# Minibinder mutations against a Streptomyces SCP2 domain protein

The target is an SCP2 sterol-binding domain-containing protein from Streptomyces.

Target sequence: MTSPTAATPSATPPGQVGNLQFLTEEYFRHFAALAEALPRIERANVDVHYAVHQAPGGDIDYSLRIRSGRVARIGLGALKRPNLRISVHYEDLRDLHTGRQHPAAAFMKGVMKVAGDRAALMDLMLVLQTAQYQQLMARLAQETNHG

Starting binder: NLVKKLKEFLKELAEDLVKKGSSFKSLITSFEVFLLVFKGELPREFPPEEAKESFKELLEFAKKLIKKYRKFFPVSEEEYEKELKKFLKEVLKN

Folding the sequences together gives this model.
Amino acid sequence: MTSPTAATPSATPPGQVGNLQFLTEEYFRHFAALAEALPRIERANVDVHYAVHQAPGGDIDYSLRIRSGRVARIGLGALKRPNLRISVHYEDLRDLHTGRQHPAAAFMKGVMKVAGDRAALMDLMLVLQTAQYQQLMARLAQETNHG
Amino acid sequence: NLVKKLKEFLKELAEDLVKKGSSFKSLITSFEVFLLVFKGELPREFPPEEAKESFKELLEFAKKLIKKYRKFFPVSEEEYEKELKKFLKEVLKN
């Protein structure tokens, strides 16, 4: 489990950053820590529920709450009233997180099945396209065992 | 194929905003975000000349939709022209 104090940049010795397991509590805690670098985008406020199918340990629900373009919360569990519900197979989500697929094209090709507010989807996509988000995903991919 | 799907999404987005009783500014800002996102993504899917042509096609379709759906929003001619001008400025900005 990654703690906020474990995210201290100079405190982690070289080669001591463990392999995070994709979509675990530790993975999401680290995601949230890296997301502190995201820029403020006042128009981007969205609650997303990801329903991930056919993960190795069974289906996974996780949620992402964005306020002003920044991550207010990310972690396991469903949302009661999300703006967006995204259904995706585990392997496809892995490919998005490792950069083998691009998010905008994946939405249009039907790799992700999106339900809910299409305007909220636009705000999510704007966050996903920032250089800071791309850098976050690249760092996370380096540190994560996707299976 | 991809551009066709993007045009269909824009139409559905406009229809959703009408159905929700959204403001004209909401339509404009949603279309602006969409076009800015795909301005960055089309070069990943197509060679440079094809990406430019695809974006131009998408932009022209968006302009057509804004004009078509205007009547469903409470907007003055002055506000319409102002918001449309701002939209084009942002989307065509380098």
């Amino acid at each position: 489990m990654t703690s906020p104090t474990a995210a201290t940049p100079s405190a982690t010795p070289p080669g001591q950053v463990g392999n995070l397991q994709f979509l675990t509590e530790e993975y999401f805690r680290h995601f949230a820590a890296l997301a502190e670098a995201l820029p403020r985008i006042e128009r981007a406020n969205v609650d997303v529920h990801y329903a991930v199918h056919q993960a190795p340990g069974g289906d996974i629900d996780y949620s992402l709450r964005i306020r002003s373009g920044r991550v207010a919360r990310i972690g396991l569990g469903a949302l009661k009233r999300p703006n967006l519900r995204i259904s995706v197979h585990y392997e496809d989500l892995r490919d998005l997180h490792t950069g083998r697929q691009h998010p905008a094209a994946a939405f249009m090709k039907g790799v992700m099945k999106v339900a809910g507010d299409r305007a909220a989807l636009m705000d999510l996509m704007l966050v996903l396209q920032t250089a800071q988000y791309q850098q976050l995903m690249a760092r996370l991919a380096q540190e994560t065992n996707h299976g | 194929n991809l551009v066709k799907k993007l045009k269909e999404f824009l139409k559905e987005l406009a229809e959703d905003l009408v159905k929700k009783g959204s403001s004209f500014k909401s339509l404009i800002t949603s279309f602006e975000v969409f076009l800015l996102v795909f301005k960055g993504e089309l070069p990943r899917e197509f060679p440079p000349e094809e990406a430019k042509e695809s974006f131009k096609e998408l932009l022209e379709f968006a302009k057509k939709l804004i004009k078509k759906y205007r009547k469903f929003f409470p907007v003055s001619e002055e506000e319409y022209e102002k918001e449309l001008k701002k939209f084009l400025k942002e989307v065509l900005k380098n």

All structures and binding effects are computed predictions, not measurements.

## Glycine in place of Glu41

Glu41, in the binder's second helix, lies against target Ala104. The glycine variant will presumably bind more strongly than the starting binder, and it becomes the working design.

Gly41 only grazes target His102, Ala104 and Met108. However, binder Val37 now reaches Ala104, Thr29 meets target Leu126, and the Ser26 backbone hydrogen-bonds to target Arg43. Removing the side chain may let the helix settle closer.

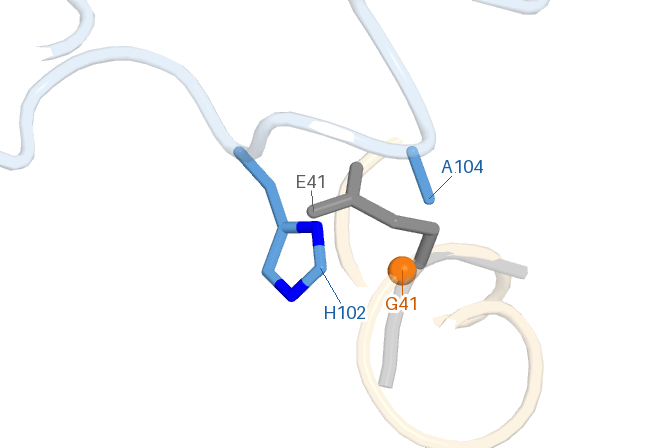
Glycine (orange) in place of Glu41 (gray, from the old binder laid onto the new pose), with target His102 and Ala104 in blue. In every panel, a dashed line is a polar contact in that particular model; a bond that most other predictions lack is treated as absent in the text.

## Glycine in place of Glu45

In the working design, binder Glu45 rests on target Ala105, Met108 and Lys109 and forms a salt bridge with the lysine. With glycine here, the predicted interface is poorer, and the mutation is dropped.

Gly45 makes no lasting contact, and the contacts just gained by binder Ser26, Thr29 and Val37 disappear. The glutamate probably anchors this end of the helix.

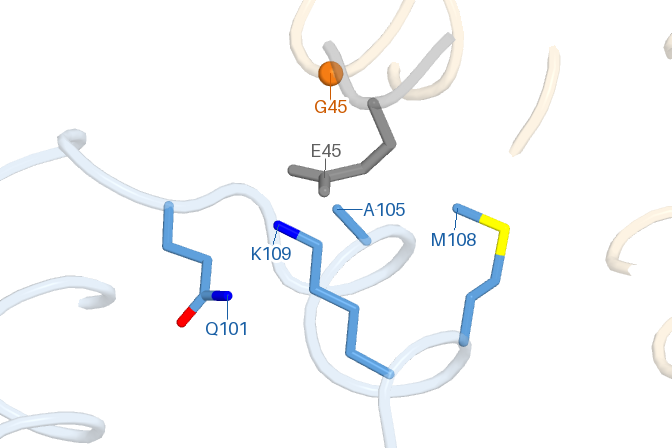
Glycine in place of Glu45, with target Gln101, Ala105, Met108 and Lys109.

## Tryptophan in place of Ser30

Ser30, in the binder's second helix, hydrogen-bonds to target Arg43 and touches Met122. Tryptophan is predicted to weaken the interaction greatly and is not kept.

The ring covers target Arg43, Ala119, Met122 and Asp123 but makes no hydrogen bond. In the first helix, binder Phe9 loses target Phe107, and Leu13 loses Arg118 and Met122. The broad indole may crowd that helix while leaving polar target groups unsatisfied.

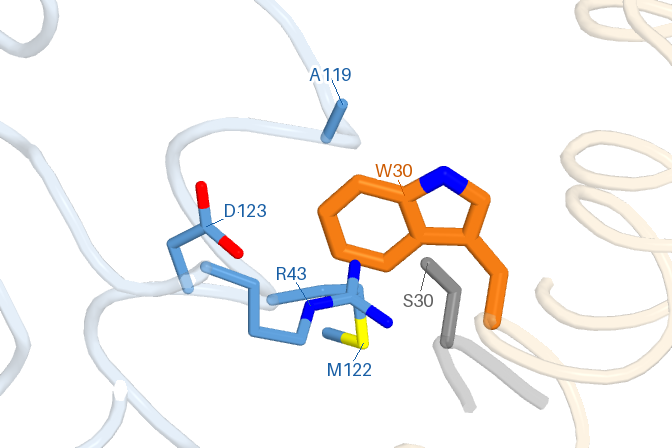
Tryptophan in place of Ser30, with target Arg43, Ala119, Met122 and Asp123.

## Aspartate in place of Glu45

This mutation keeps the charge but shortens the binder side chain that spans target Ala105, Met108 and Lys109. The variant should bind less avidly than the working design, so glutamate stays.

Asp45 retains the salt bridge to Lys109 and the contact with Ala105, but misses Met108. Reach therefore seems to matter alongside charge.

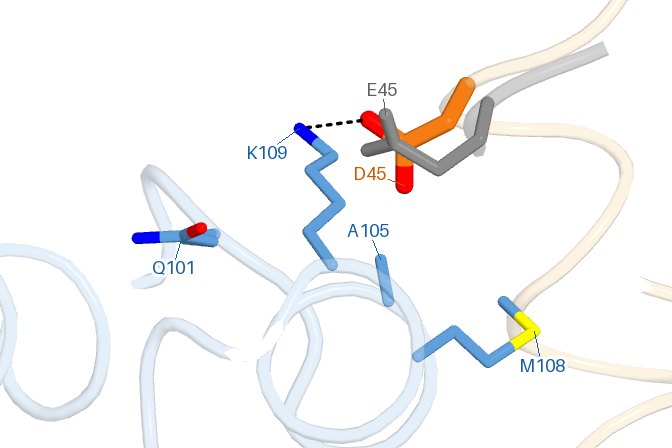
Aspartate in place of Glu45, with target Gln101, Ala105, Met108 and Lys109.

## Tyrosine in place of Glu45

Here a neutral aromatic residue replaces the binder glutamate that pairs with target Lys109 and touches Ala105 and Met108. The variant will presumably bind far more weakly than the working design and is discarded.

Tyr45 touches Ala105 and Lys109, with neither the salt bridge nor the Met108 contact. Binder Ser26, Thr29 and Phe38 also lose their respective contacts with target Arg43, Leu126 and Phe107. Lost charge combined with awkward bulk may unseat the helix.

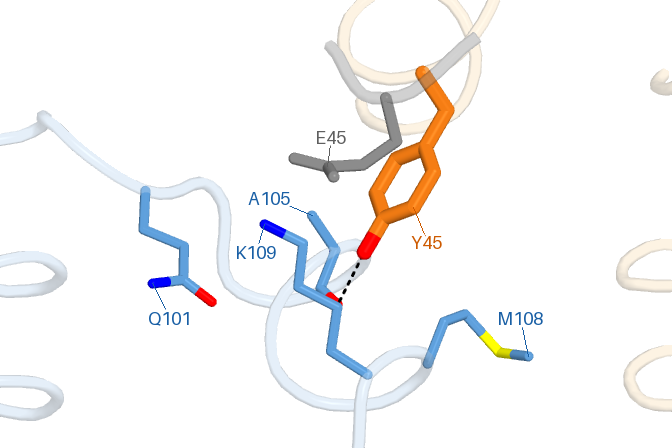
Tyrosine in place of Glu45, with target Gln101, Ala105, Met108 and Lys109.

## Histidine in place of Gly41

Binder Gly41 sits just within reach of target His102, Ala104 and Met108. The modelled interface with histidine is worse than that of the working design, and glycine remains.

His41 leans on target Ala104 and Ala105, and binder Leu13 gains target Ala119, but binder Glu45 no longer packs against Ala105 or Lys109. As with the original glutamate, a sizeable side chain here appears to obstruct its neighbors.

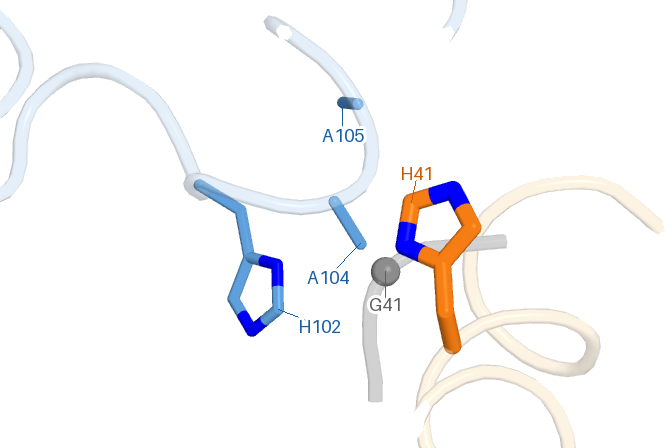
Histidine in place of Gly41, with target His102, Ala104 and Ala105.

## Tyrosine in place of Phe38

Phe38, in the binder's second helix, sits on a nonpolar patch formed by target Ala104, Phe107 and Met108. Adding a hydroxyl is predicted to weaken the interaction, and the mutation is set aside.

Tyr38 has no stable target contact, and binder Ser26 and Thr29 lose their links to target Arg43 and Leu126. The patch probably offers the hydroxyl neither room nor a partner.

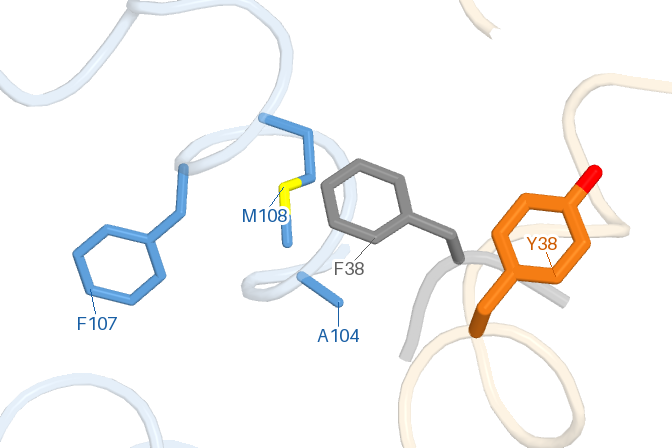
Tyrosine in place of Phe38, with target Ala104, Phe107 and Met108.

## Aspartate in place of Ser30

This trial puts a negative charge where binder Ser30 hydrogen-bonds to target Arg43 and touches Met122. The variant should bind less avidly than the working design and is not adopted.

Asp30 forms a salt bridge with Arg43 and keeps Met122, but the arginine's bond to the binder Ser26 backbone is lost. The new pair may not repay that loss and the cost of shedding water from a carboxylate.

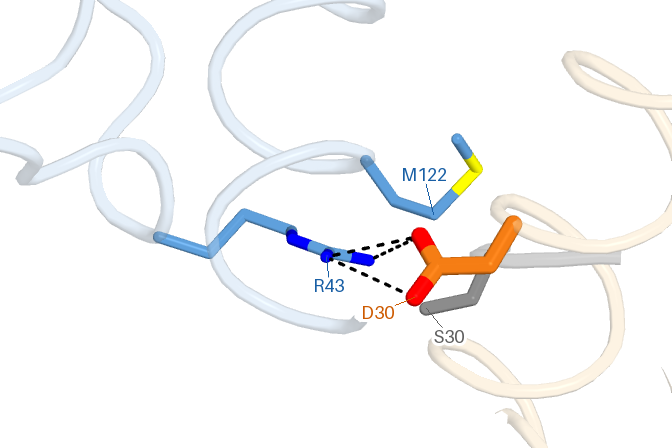
Aspartate in place of Ser30, with target Arg43 and Met122.

## Methionine in place of Phe9

Phe9, in the binder's first helix, nestles among target Phe107, Arg118, Leu121 and Met122. The methionine variant will presumably bind much more weakly than the working design, so phenylalanine stays.

Met9 reaches only Phe107, while binder Thr29 and Ser30 lose target Leu126 and Met122, respectively. A slim, flexible chain apparently cannot fill the space occupied by the ring.

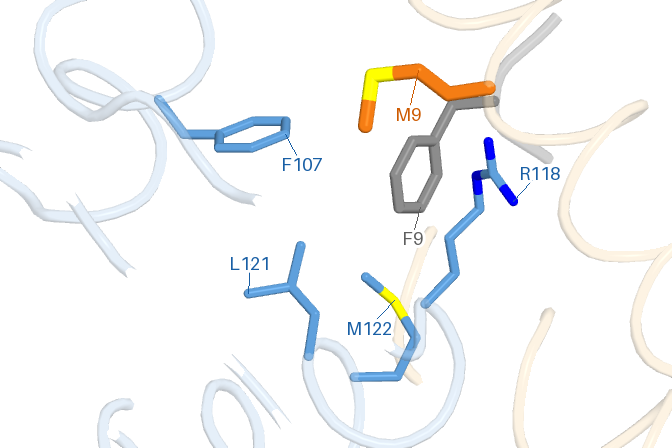
Methionine in place of Phe9, with target Phe107, Arg118, Leu121 and Met122.

## Valine in place of Phe34

Phe34, in the binder's second helix, contacts target Met122. With valine, the predicted interface is far worse than that of the working design, and the mutation is dropped.

Val34 still touches Met122, but binder Ser26 and Ser30 lose their hydrogen bonds to target Arg43, and Thr29 leaves target Leu126. The ring may help position the helix, a role for which a small, beta-branched residue is poorly suited.

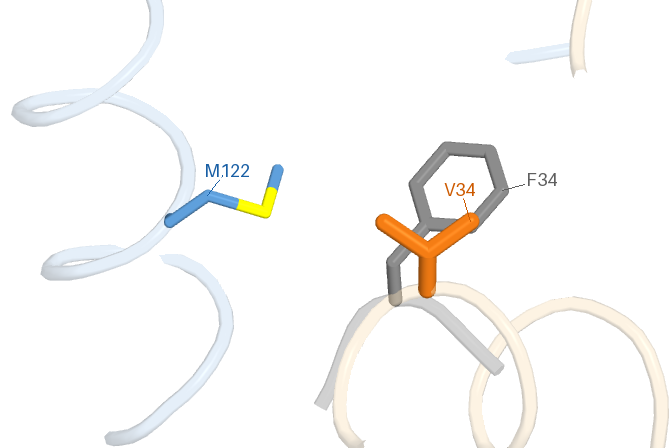
Valine in place of Phe34, with target Met122.

## Tyrosine in place of Ser30

This mutation puts a phenol ring where binder Ser30 touches target Met122 and hydrogen-bonds to Arg43. It is predicted to strengthen the interaction, and the variant, which retains Gly41, becomes the working design.

Tyr30 covers the same target residues as tryptophan did (Arg43, Ala119, Met122 and Asp123) but also hydrogen-bonds to Arg43 and Asp123. Binder Leu6 gains target Phe107, and Phe46 gains Met108. Binder Ser26 now bonds to Arg43 through its side chain instead of its backbone, while Glu45 loses packing against target Lys109 but keeps the salt bridge. Tyrosine probably succeeds by combining broad contact with hydrogen bonding, which serine, aspartate and tryptophan each supply only in part.

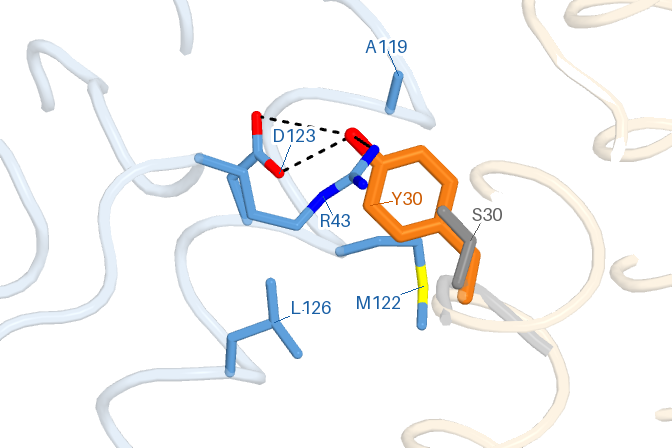
Tyrosine in place of Ser30, with target Arg43, Ala119, Met122, Asp123 and Leu126.

## Isoleucine in place of Val37

Val37, in the binder's second helix, fits against target Ala104, Met125 and Gln129. The isoleucine variant should bind less avidly than the working design and is not kept.

Ile37 has the same partners. Binder Val33 gains target Met122 but loses Gln129, and binder Asp16 stops packing against target Arg118. The extra carbon may disturb a snug fit, though the contacts give no clear explanation.

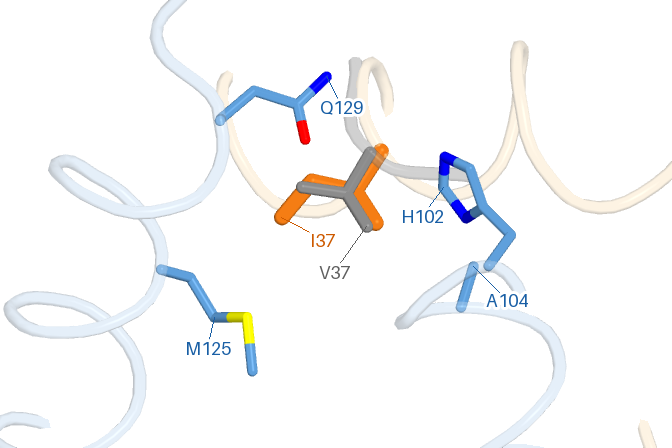
Isoleucine in place of Val37, with target His102, Ala104, Met125 and Gln129.

## Proline in place of Leu2

Leu2, at the start of the binder's first helix, touches target Met108. The proline variant will presumably bind about as well as the working design, which stays unchanged.

Pro2 scarcely reaches Met108, suggesting that this contact contributes little. Proline is also generally tolerated in the first turn of a helix.

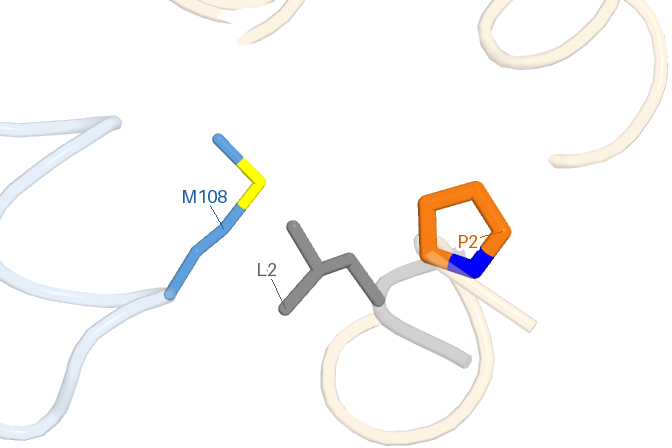
Proline in place of Leu2, with target Met108.

## Methionine in place of Phe38

This trial substitutes a flexible nonpolar chain for the binder ring lying on target Ala104, Phe107 and Met108. The predicted interface is about as good as that of the working design, and Phe38 is retained.

Met38 keeps these partners. Binder Phe34 gains target Phe107, and Glu45 packs against target Lys109 again, while Phe46 loses Met108. Together with the tyrosine result, this suggests that the site needs a nonpolar side chain, though not necessarily an aromatic one.

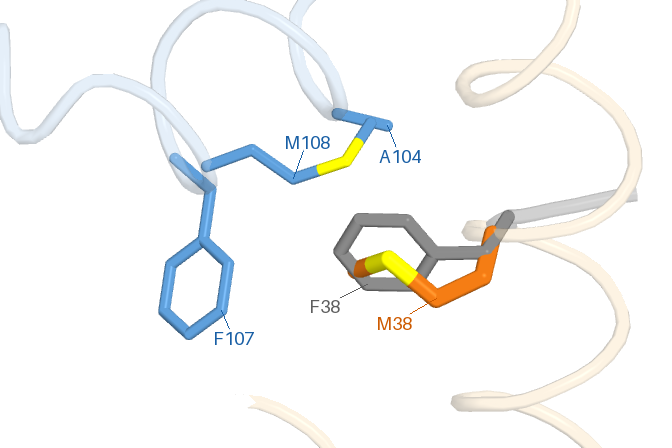
Methionine in place of Phe38, with target Ala104, Phe107 and Met108.

## Glutamate in place of Asp16

Asp16, in the binder's first helix, lies against target Arg118 and forms a salt bridge with it, close to the like-charged target Asp117. Glutamate is predicted to leave the interaction essentially unchanged and is not carried forward.

Glu16 keeps the bridge and adds hydrogen bonds to the backbone of target Arg118 and Ala119. However, it now touches Asp117, and binder Leu6 and Phe46 lose target Met108. The gains and losses may cancel.

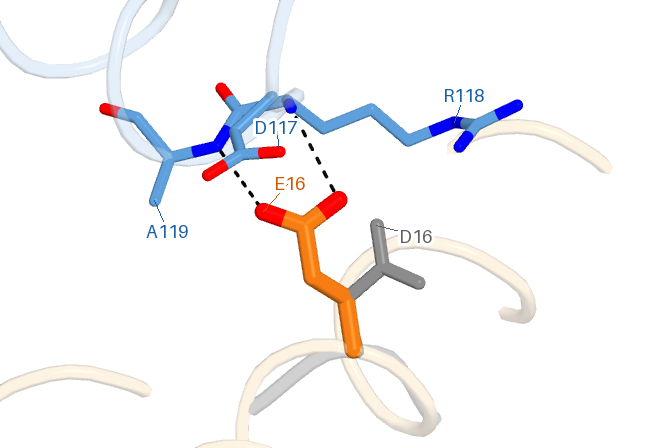
Glutamate in place of Asp16, with target Asp117, Arg118 and Ala119.

## Glycine in place of Lys93

Lys93, in the binder's C-terminal tail, has no persistent target contact. The glycine variant should bind about as avidly as the working design, so lysine stays.

Gly93 is also clear of the target, which probably explains the tolerance. Binder Leu6 loses target Met108 without evident cost.

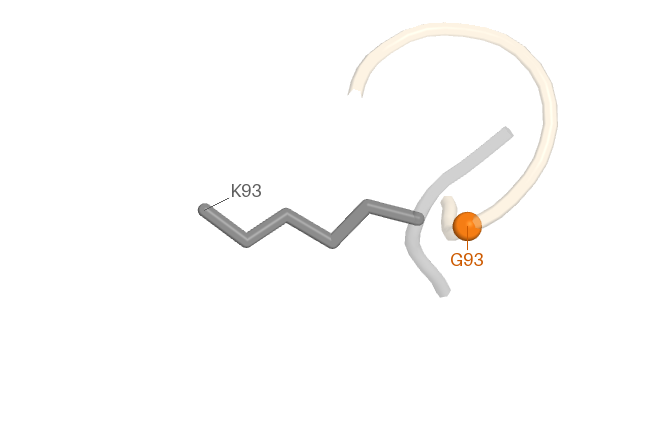
Glycine in place of Lys93, with no target residue close enough to be drawn.

## Threonine in place of Lys5

Lys5 lies in the binder's first helix and does not steadily engage the target. The threonine variant will presumably bind on a par with the working design and is not adopted.

Thr5 makes no lasting contact either, so the charge here seems to matter little to the interface.

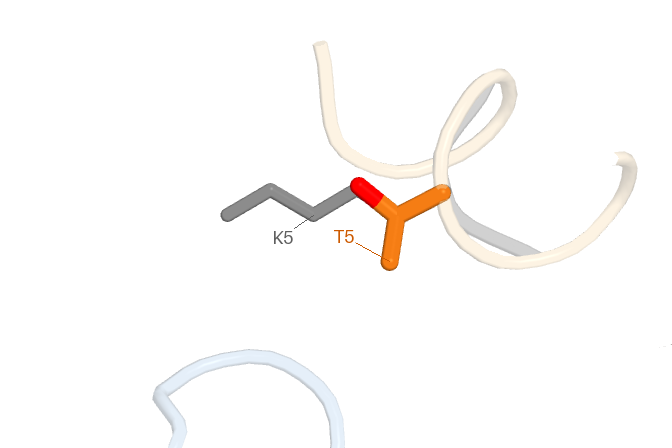
Threonine in place of Lys5, with no target residue close enough to be drawn.

## The final design and the target's preferences

The best design carries glycine in place of Glu41 and tyrosine in place of Ser30. It is predicted to bind far better than the starting binder, and its interface is modelled with confidence.

Final binder: NLVKKLKEFLKELAEDLVKKGSSFKSLITYFEVFLLVFKGGLPREFPPEEAKESFKELLEFAKKLIKKYRKFFPVSEEEYEKELKKFLKEVLKN

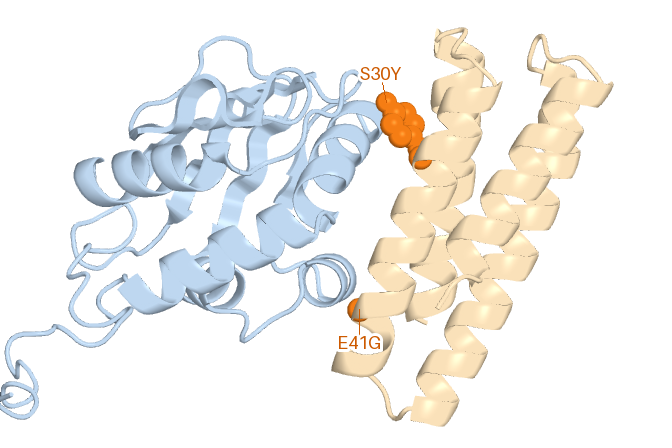
The final complex, with the target pale blue, the binder pale orange and the side chains that differ from the start as orange spheres.

The predictions favor a nonpolar center built from the binder's first two helices, covering target Ala104, Phe107, Met108, Leu121, Met122, Met125 and Leu126. Binder positions 9 and 34 do best with phenylalanine, position 37 prefers valine to isoleucine, and position 38 accepts phenylalanine or methionine. Glycine at position 41 appears to allow a close approach near target Ala104.

Around this center, they favor polar groups with the right reach: tyrosine at binder position 30 for target Arg43 and Asp123, glutamate at 45 for Lys109, and either acidic residue at 16 for Arg118. Binder Glu12 and Lys20 also pair with target Arg118 and Asp117, respectively, but are untested. Positions 2, 5 and 93 tolerate the mutations tried.

The predictions argue against smaller replacements for binder Phe9 and Phe34, a hydroxyl at 38, bulk at 41, tryptophan or aspartate at 30, and shortening or neutralizing Glu45.